# Reshaping a minibinder against a bacterial enamine/imine deaminase

The target, a bacterial enamine/imine deaminase: MLRALNPASVPASPFYAQGIEVTEPQRLVFVSGQVGVDSQGRTAEGIAAQAAQAVANLGAVLAEAGLGPESITKITIYLTDPANVEPFMAAAGPTLPPDPPATTLLIVQGLAAPDLLVEIEAIAVG

The starting binder, 89 residues long: LSQALYYFFELRKIINATIAAAKEGEVDEDAGNEYIKRLIKNFFKKKKKMDLSPEEKEEVIEAIEEFIEELKEQGNDELAEVLEELLEQ

Structure prediction before any mutation:
């Protein structure tokens, strides 16, 4: 059972829930950070393509557990450039379920390789 | 800036980026529009919970009205109508 937690005393955001309460989960699934690299090891060109590839990789990991994106309770997003926030949201957002999970978005100095622009890790429940 | 005005300016940036991405074929147009409508509805739902002064409320309303006109100038009348309807509530 998932319930969004959005207390009036905490600043509201239209982009994410302030928290997600999980009660009586059957499974917990921790998804390693996914990047914009395809099954052949090729890094997609630019933030929109890397975001799409990273989300596809995340979906593939969840599907291995028989789960869809609606099962995600927490997402952490790492970007290497603040200019990429809006393009990332535009590319990734339409594929997310209407009920946003708990979300952290950070601008970091860099990821594991210099051509990586985005990394997404998640926690899901079944 | 008030919290509501800050979030509204961030919302405008994401909406405009999504419209541009759909025009470039990076995002399916229908999926992009549904995402935008969801963001707008979530903003108004969260705005009701904000403790805004009368001045802050007026600033946010003015910013929303400016964006409505921007969307109409772009030919995005459907999205402008969603904002108008929610602004009246």
């Amino acid at each position: 059972m998932l319930r969004a937690l959005n207390p009036a005393s905490v600043p509201a955001s239209p982009f994410y829930a302030q928290g997600i309460e999980v009660t009586e989960p059957q499974r917990l699934v921790f998804v390693s950070g996914q990047v914009g690299v395809d099954s052949q090891g090729r890094t997609a060109e630019g933030i929109a393509a890397q975001a799409a590839q990273a989300v596809a990789n995340l979906g593939a990991v969840l599907a291995e557990a028989g789960l869809g994106p609606e099962s995600i309770t927490k997402i952490t997003i790492y970007l290497t450039d603040p200019a990429n926030v809006e393009p990332f949201m535009a590319a990734a957002g339409p594929t997310l379920p209407p009920d946003p999970p708990a979300t952290t978005l950070l601008i970091v100095q860099g990821l594991a390789a210099p051509d990586l622009l985005v990394e997404i890790e998640a926690i899901a429940v079944g | 800036l008030s919290q509501a005005l800050y979030y509204f300016f961030e919302l405008r940036k994401i909406i405009n980026a999504t419209i541009a991405a759909a025009k470039e074929g990076e995002v399916d147009e229908d999926a992009g529009n549904e995402y935008i409508k969801r963001l707008i509805k979530n903003f108004f739902k969260k705005k009701k919970k904000m403790d805004l002064s009368p001045e802050e409320k007026e600033e946010v309303i003015e910013a929303i009205e400016e964006f409505i006109e921007e969307l109409k100038e772009q030919g995005n009348d459907e999205l402008a109508e969603v904002l108008e309807e929610l602004l009246e509530q």

The site had two largely nonpolar parts: a target loop from P11 to F15, and a helical stretch from the acidic E86 to P94, followed by a loop carrying P98. The binder's first helix lay against the P11–F15 loop, E86, M89 and A90. Its second helix reached from P94 and P98 back to that loop.

All structures and outcomes here were computed, not measured, and real binding may differ. Each step made swaps in the incumbent, the best binder so far, and was judged against it.

## Step 1: Y7R + L11Y + E26P

Y7R + L11Y + E26P was predicted to impair binding severely. Binder Y7 had covered target A12, S13 and P14, while L11 met F15 and E26 met A48. The variant could not be placed reliably, so no swap could be singled out.

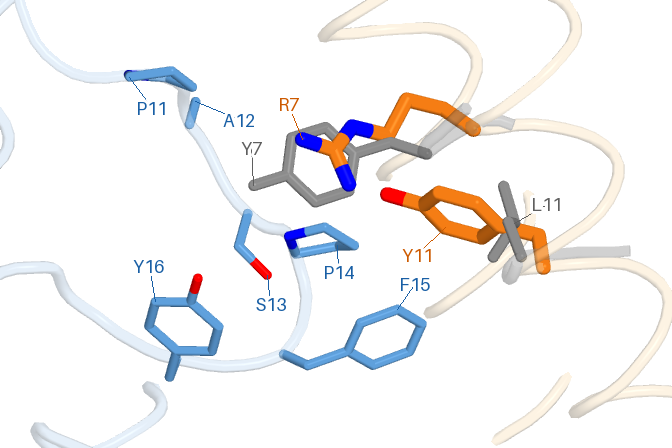
Y7R and L11Y beside target P11 to Y16, with old side chains gray, new ones orange and target residues blue. Only one of the repeated predictions is pictured each time, with dashes for its possible hydrogen bonds; the text follows the consensus of the predictions, so the two can differ.

## Step 2: R38I + N42H + M50E

With R38I + N42H + M50E, the modelled interface deteriorated. Binder H42 kept target P14, added P100 and hydrogen-bonded to the P98 backbone. However, I38 retained only the packing on P98, since isoleucine cannot supply arginine's hydrogen bond to the G93 backbone. Position 50 merely grazed target A12 in both forms.

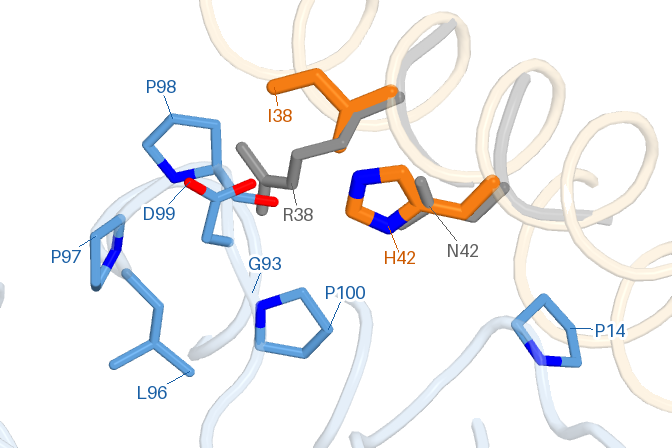
N42H and R38I with target P14, G93 and L96 to P100.

## Step 3: E10M + A21Y + N42R

E10M + A21Y + N42R came out ahead in the prediction and became the incumbent. Binder M10 kept target F15 and packed against E86, removing a close pairing of negative charges. Where A21 had hardly reached target A90, Y21 spread over A48, P87, A90 and A91. Binder R42 added P100 and hydrogen-bonded to the backbones of P14 and P98, bridging two target loops.

Any of these could have outweighed the losses elsewhere, which included the hydrogen bonds from binder R38 to G93 and K46 to S13.

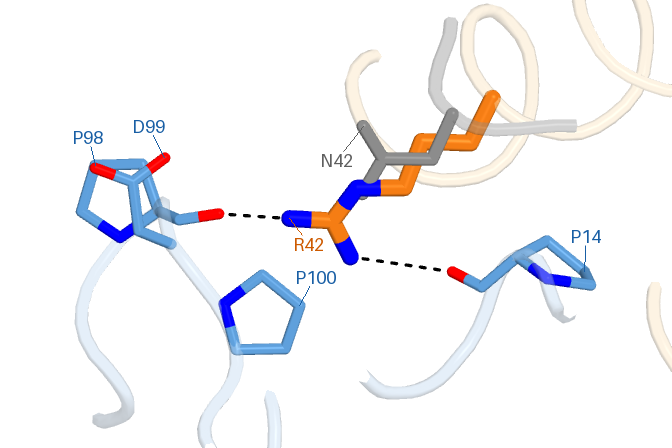
N42R with target P14, P98, D99 and P100.

## Step 4: M10A + K13E + R38A

M10A + K13E + R38A underperformed badly in silico and gave no dependable complex. The alanines shortened side chains that had met target F15, E86 and P98. K13E put a negative charge where lysine had rested on target E86. Lost packing and repulsion were both plausible causes.

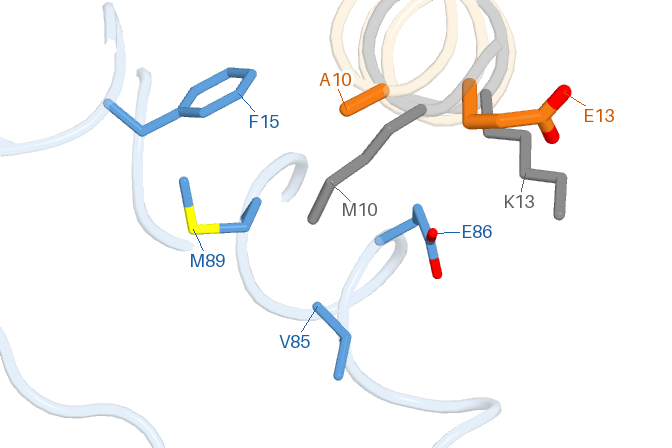
M10A and K13E with target F15, V85, E86 and M89.

## Step 5: Y7F + A31I + R42H

Y7F + A31I + R42H fell behind in the prediction. Binder F7 and I31 turned glancing contacts into packing, on target A12 to F15 and on P94 respectively. H42 held P98 and P100 but let go of P14. The broken bridge may have cost more than the added packing returned.

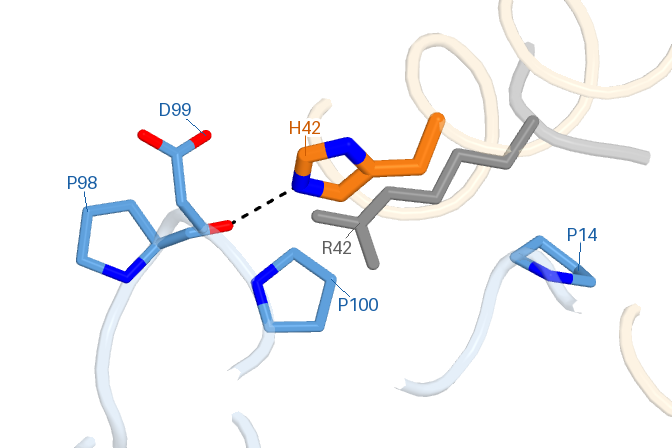
R42H with target P14, P98, D99 and P100.

## Step 6: V27S

V27S alone was predicted to impair binding sharply. Valine in this binder loop had packed on target P94, whereas serine made no lasting contact. Binder I14 also lost target A90, and a new hydrogen bond from R38 to the L96 backbone did not compensate. A small polar group was probably a poor partner for the proline ring.

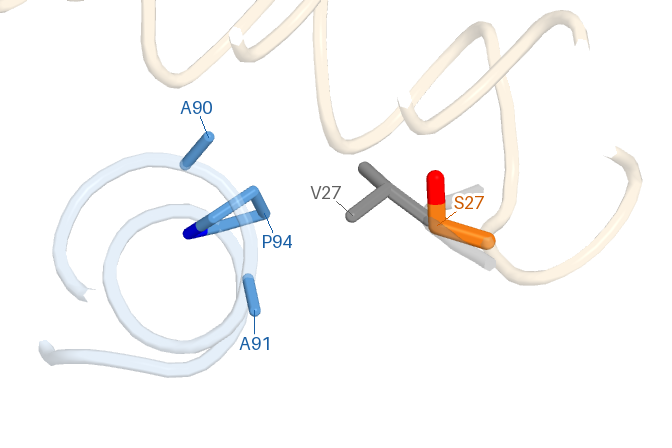
V27S with target A90, A91 and P94.

## Step 7: Y35F

Y35F left the prediction essentially unchanged, and the incumbent stayed. Removing the hydroxyl from this second-helix residue cost a hydrogen bond to the target M89 backbone, but the ring still covered M89, G93 and P94. That bond was apparently dispensable.

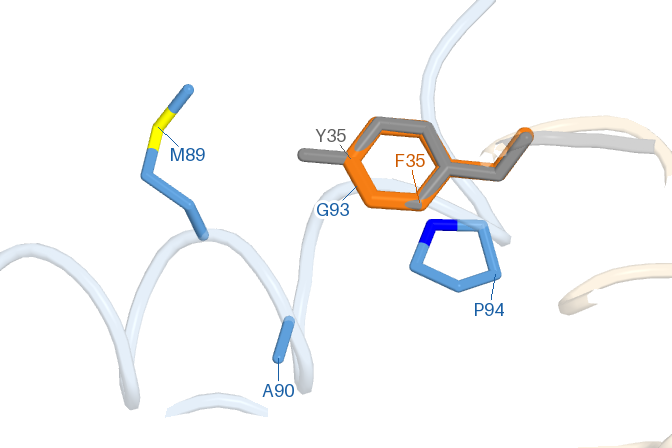
Y35F with target M89, A90, G93 and P94.

## Step 8: M10Y + R38W + L39W

Under M10Y + R38W + L39W, the modelled interface deteriorated drastically, leaving the binder's position uncertain. Binder M10 and L39 had both touched target F15, and R38 had touched P98. Large, rigid rings may have crowded these occupied spaces.

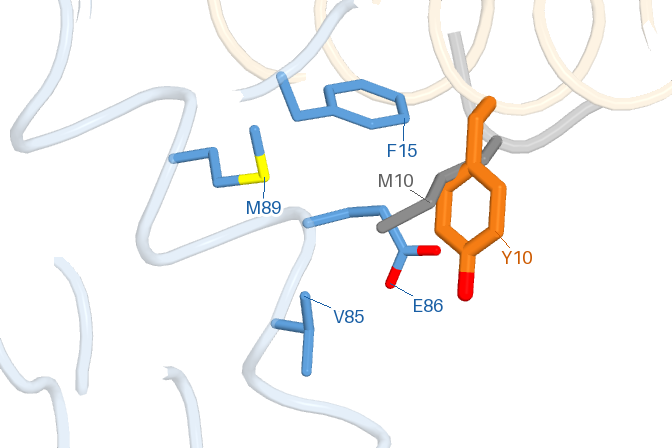
M10Y with target F15, V85, E86 and M89.

## Step 9: Y21W + E26R + L39F

Y21W + E26R + L39F came out far behind in the prediction, with no trustworthy placement. The swaps enlarged the binder ring lying on target A48, P87, A90 and A91, reversed a peripheral charge near A48, and added bulk beside F15. Their effects could not be separated.

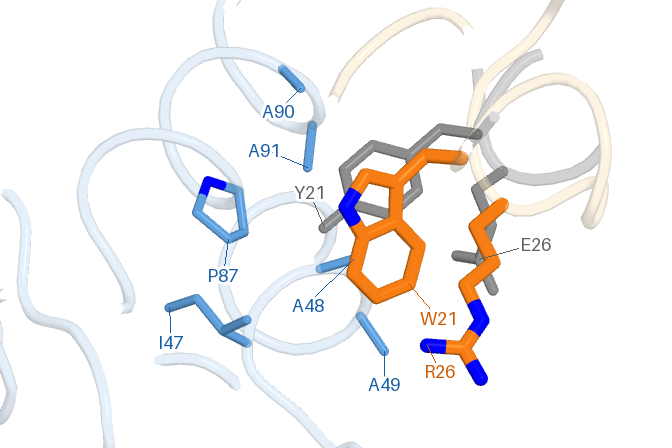
Y21W and E26R with target I47 to A49, P87, A90 and A91.

## Step 10: I14L + F43D + K46N

I14L + F43D + K46N also underperformed heavily in silico, yielding no credible complex. Binder I14 had sat centrally among target F15, E86, M89 and A90, where even an isomer might fit differently. F43 had only brushed P14, but a charge there could have disturbed the binder's fold. K46N shortened a side chain that had hydrogen-bonded to the target A12 backbone.

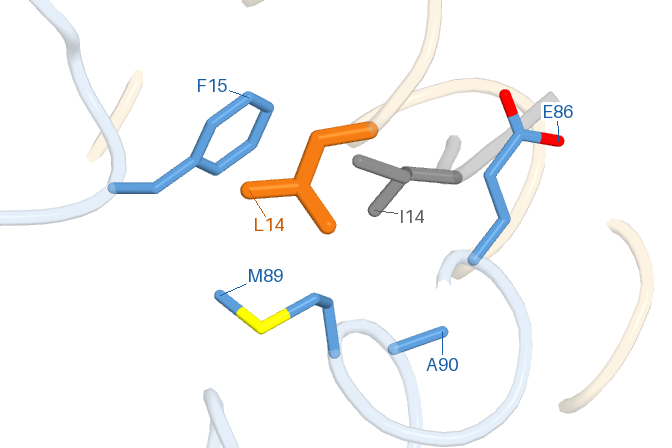
I14L with target F15, E86, M89 and A90.

## Step 11: R42Y

R42Y by itself was predicted to impair binding greatly, and the binder found no convincing position. A stiff ring with one hydroxyl presumably could not replace arginine, whose flexible chain and several hydrogen-bond donors had linked target P14 and P98.

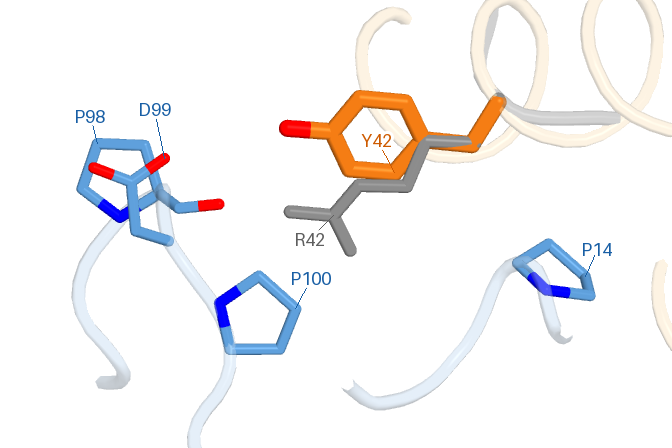
R42Y, superimposed on the incumbent's pose, with target P14, P98, D99 and P100.

## Step 12: A31S + G32W + R42L

The modelled interface deteriorated with A31S + G32W + R42L. Binder S31 remained marginal, while W32 gained packing on target P94 and a hydrogen bond to the A90 backbone. L42 kept only P100, losing both of arginine's hydrogen bonds, although binder R38 took up one to P98. Binder I14 and Y21 also shed contacts, so position 42 was not the only suspect.

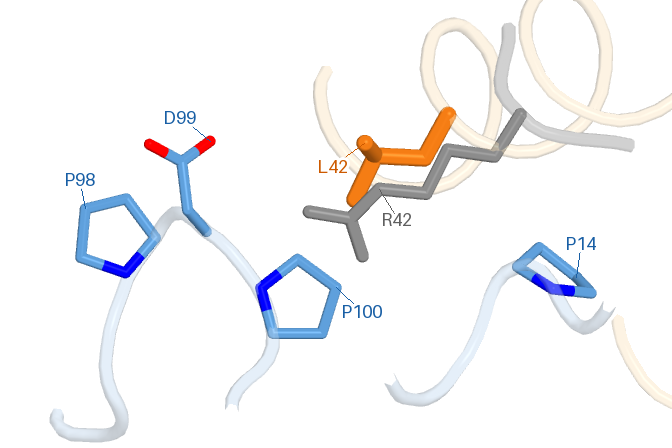
R42L with target P14, P98, D99 and P100.

## Step 13: R38V

R38V underperformed in silico. Arginine had packed against target P98, which the shorter valine scarcely reached. Length probably mattered here, though β-branched valine also suits a helix less well.

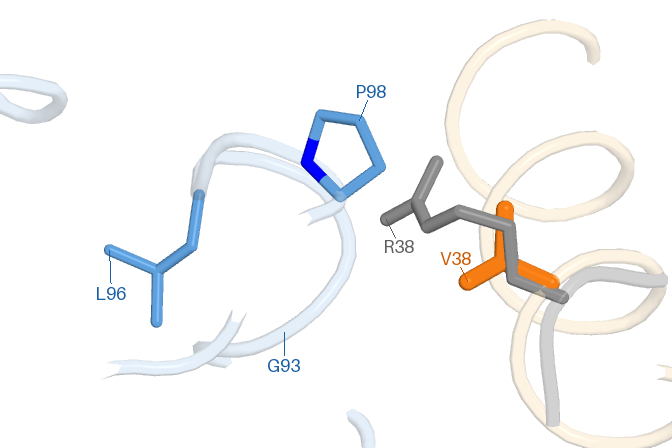
R38V with target G93, L96 and P98.

## Step 14: A17Y

A17Y was predicted to improve binding and was carried forward. Alanine on the binder's first helix had only skimmed target A90, whereas tyrosine packed on E86 and P87. Aromatic rings stack well against proline, and this lone swap likely helped by covering more of the target helix.

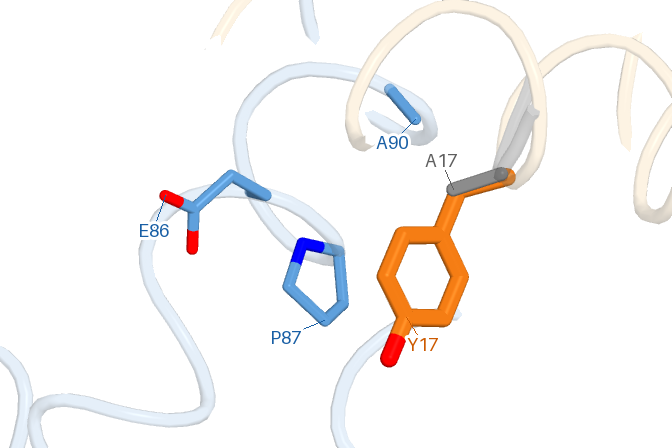
Binder A17Y with target E86, P87 and A90.

## Step 15: V27L + L39F + K46R

V27L + L39F + K46R came out behind in the prediction. Binder F39 added target M89 to its F15 contact, showing that a ring could fit there. R46 moved lysine's backbone hydrogen bond from target A12 to S13. Although larger than valine, L27 only grazed P94, and binder M10 lost E86. The loosened P94 contact echoed V27S and may have contributed.

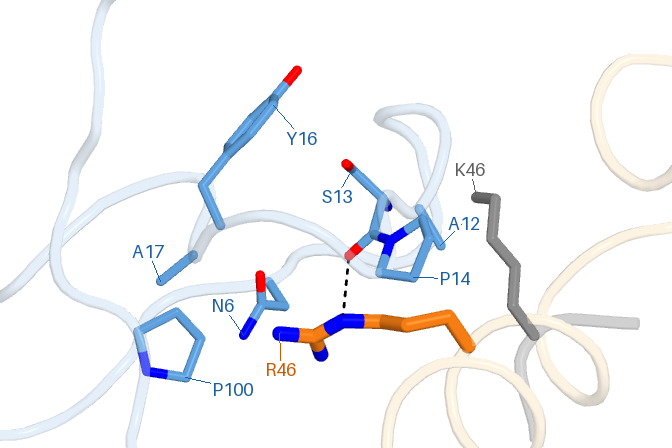
K46R with target N6, A12 to P14, Y16, A17 and P100.

## Step 16: Q3Y + Y7T + K46M

Q3Y + Y7T + K46M outperformed the incumbent in silico and replaced it. Binder Q3 had by then lost steady contact, but Y3 packed on target P11 and hydrogen-bonded to the A12 backbone. The compact T7 settled on P14 and F15, where tyrosine had been making little contact, and binder L11 regained F15. M46 gave up lysine's hydrogen bond and kept only the packing on A12. A closer fit along the first helix was a plausible explanation, though no swap was tested alone.

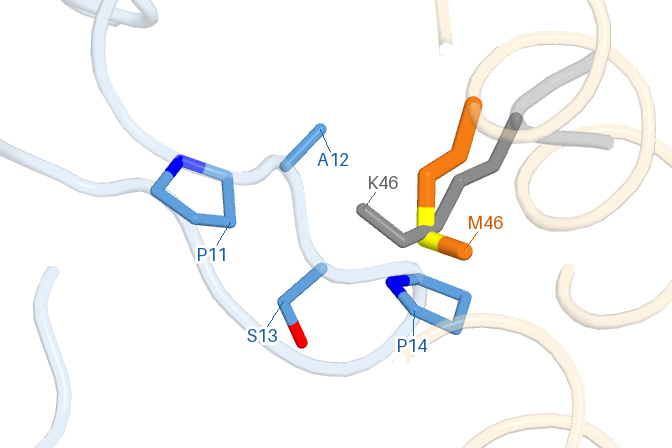
K46M with target P11 to P14.

## Step 17: M10D + K13L + R42N

M10D + K13L + R42N was predicted to impair binding. Binder D10 kept target F15 but brought a negative charge back beside E86, and L13 packed on E86 without lysine's positive charge. N42 hydrogen-bonded to the P14 backbone but reached neither P98 nor P100. The variant thus undid two features introduced in step 3.

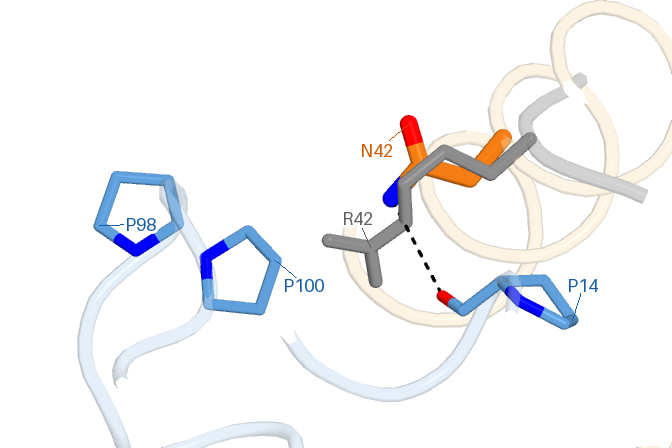
R42N with target P14, P98 and P100.

## Step 18: F9L + D30E + A31L

F9L + D30E + A31L made no appreciable difference to the prediction and was not kept. Binder positions 9 and 30 had no steady target contact before or after. L31 brushed target P94 and T95, where alanine had packed on P94.

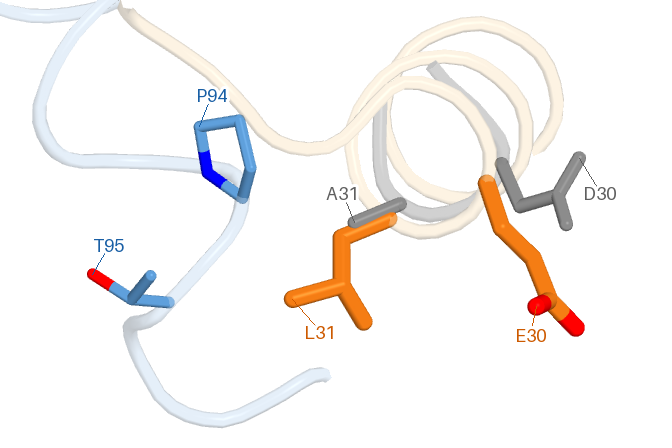
A31L and D30E with target P94 and T95.

## Step 19: E29P + A31L + E34S

E29P + A31L + E34S finished level in silico, so the incumbent stood. Binder positions 29 and 34 stayed off the target. This time L31 packed on target P94 as alanine had, with no evident benefit from its extra bulk.

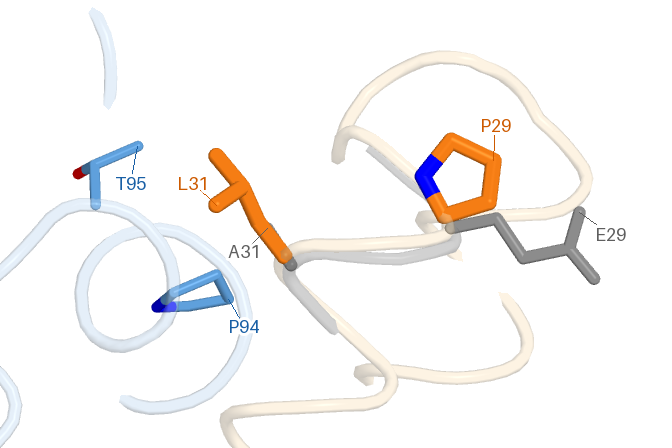
A31L and E29P with target P94 and T95.

## The resulting binder

The best design came from step 16 and carried Q3Y + Y7T + E10M + A17Y + A21Y + N42R + K46M. It came out far ahead of the start in the prediction, with a confidently modelled interface.

Its sequence: LSYALYTFFMLRKIINYTIAYAKEGEVDEDAGNEYIKRLIKRFFKMKKKMDLSPEEKEEVIEAIEEFIEELKEQGNDELAEVLEELLEQ

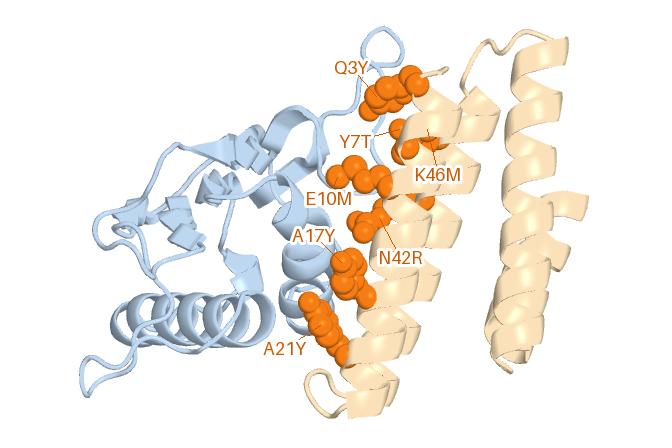
The whole final complex, with the target pale blue, the binder pale orange and side chains that differ from the start as orange spheres.

## What the target wants

The predictions favored nonpolar cover for the target's exposed rings, with hydrogen bonds to the nearby backbone. Binder T7, M10, L11, I14 and L39 surrounded target F15, and Y3 met P11 and A12. Tyrosines at binder positions 17 and 21 covered the helix around target P87, with Y17 supported by a swap made alone.

Single swaps also favored valine at binder position 27 against target P94, long arginine at 38 against P98, and arginine at 42 bridging P14 and P98. Either tyrosine or phenylalanine served at 35, and position 31 tolerated alanine or leucine.

The predictions argued against serine at binder position 27, valine at 38 and tyrosine at 42. Less certainly, because the swaps came in groups, they disfavored other replacements for R42, acidic residues at 10 or 13 beside target E86, and several bulky rings added at once to positions already in contact.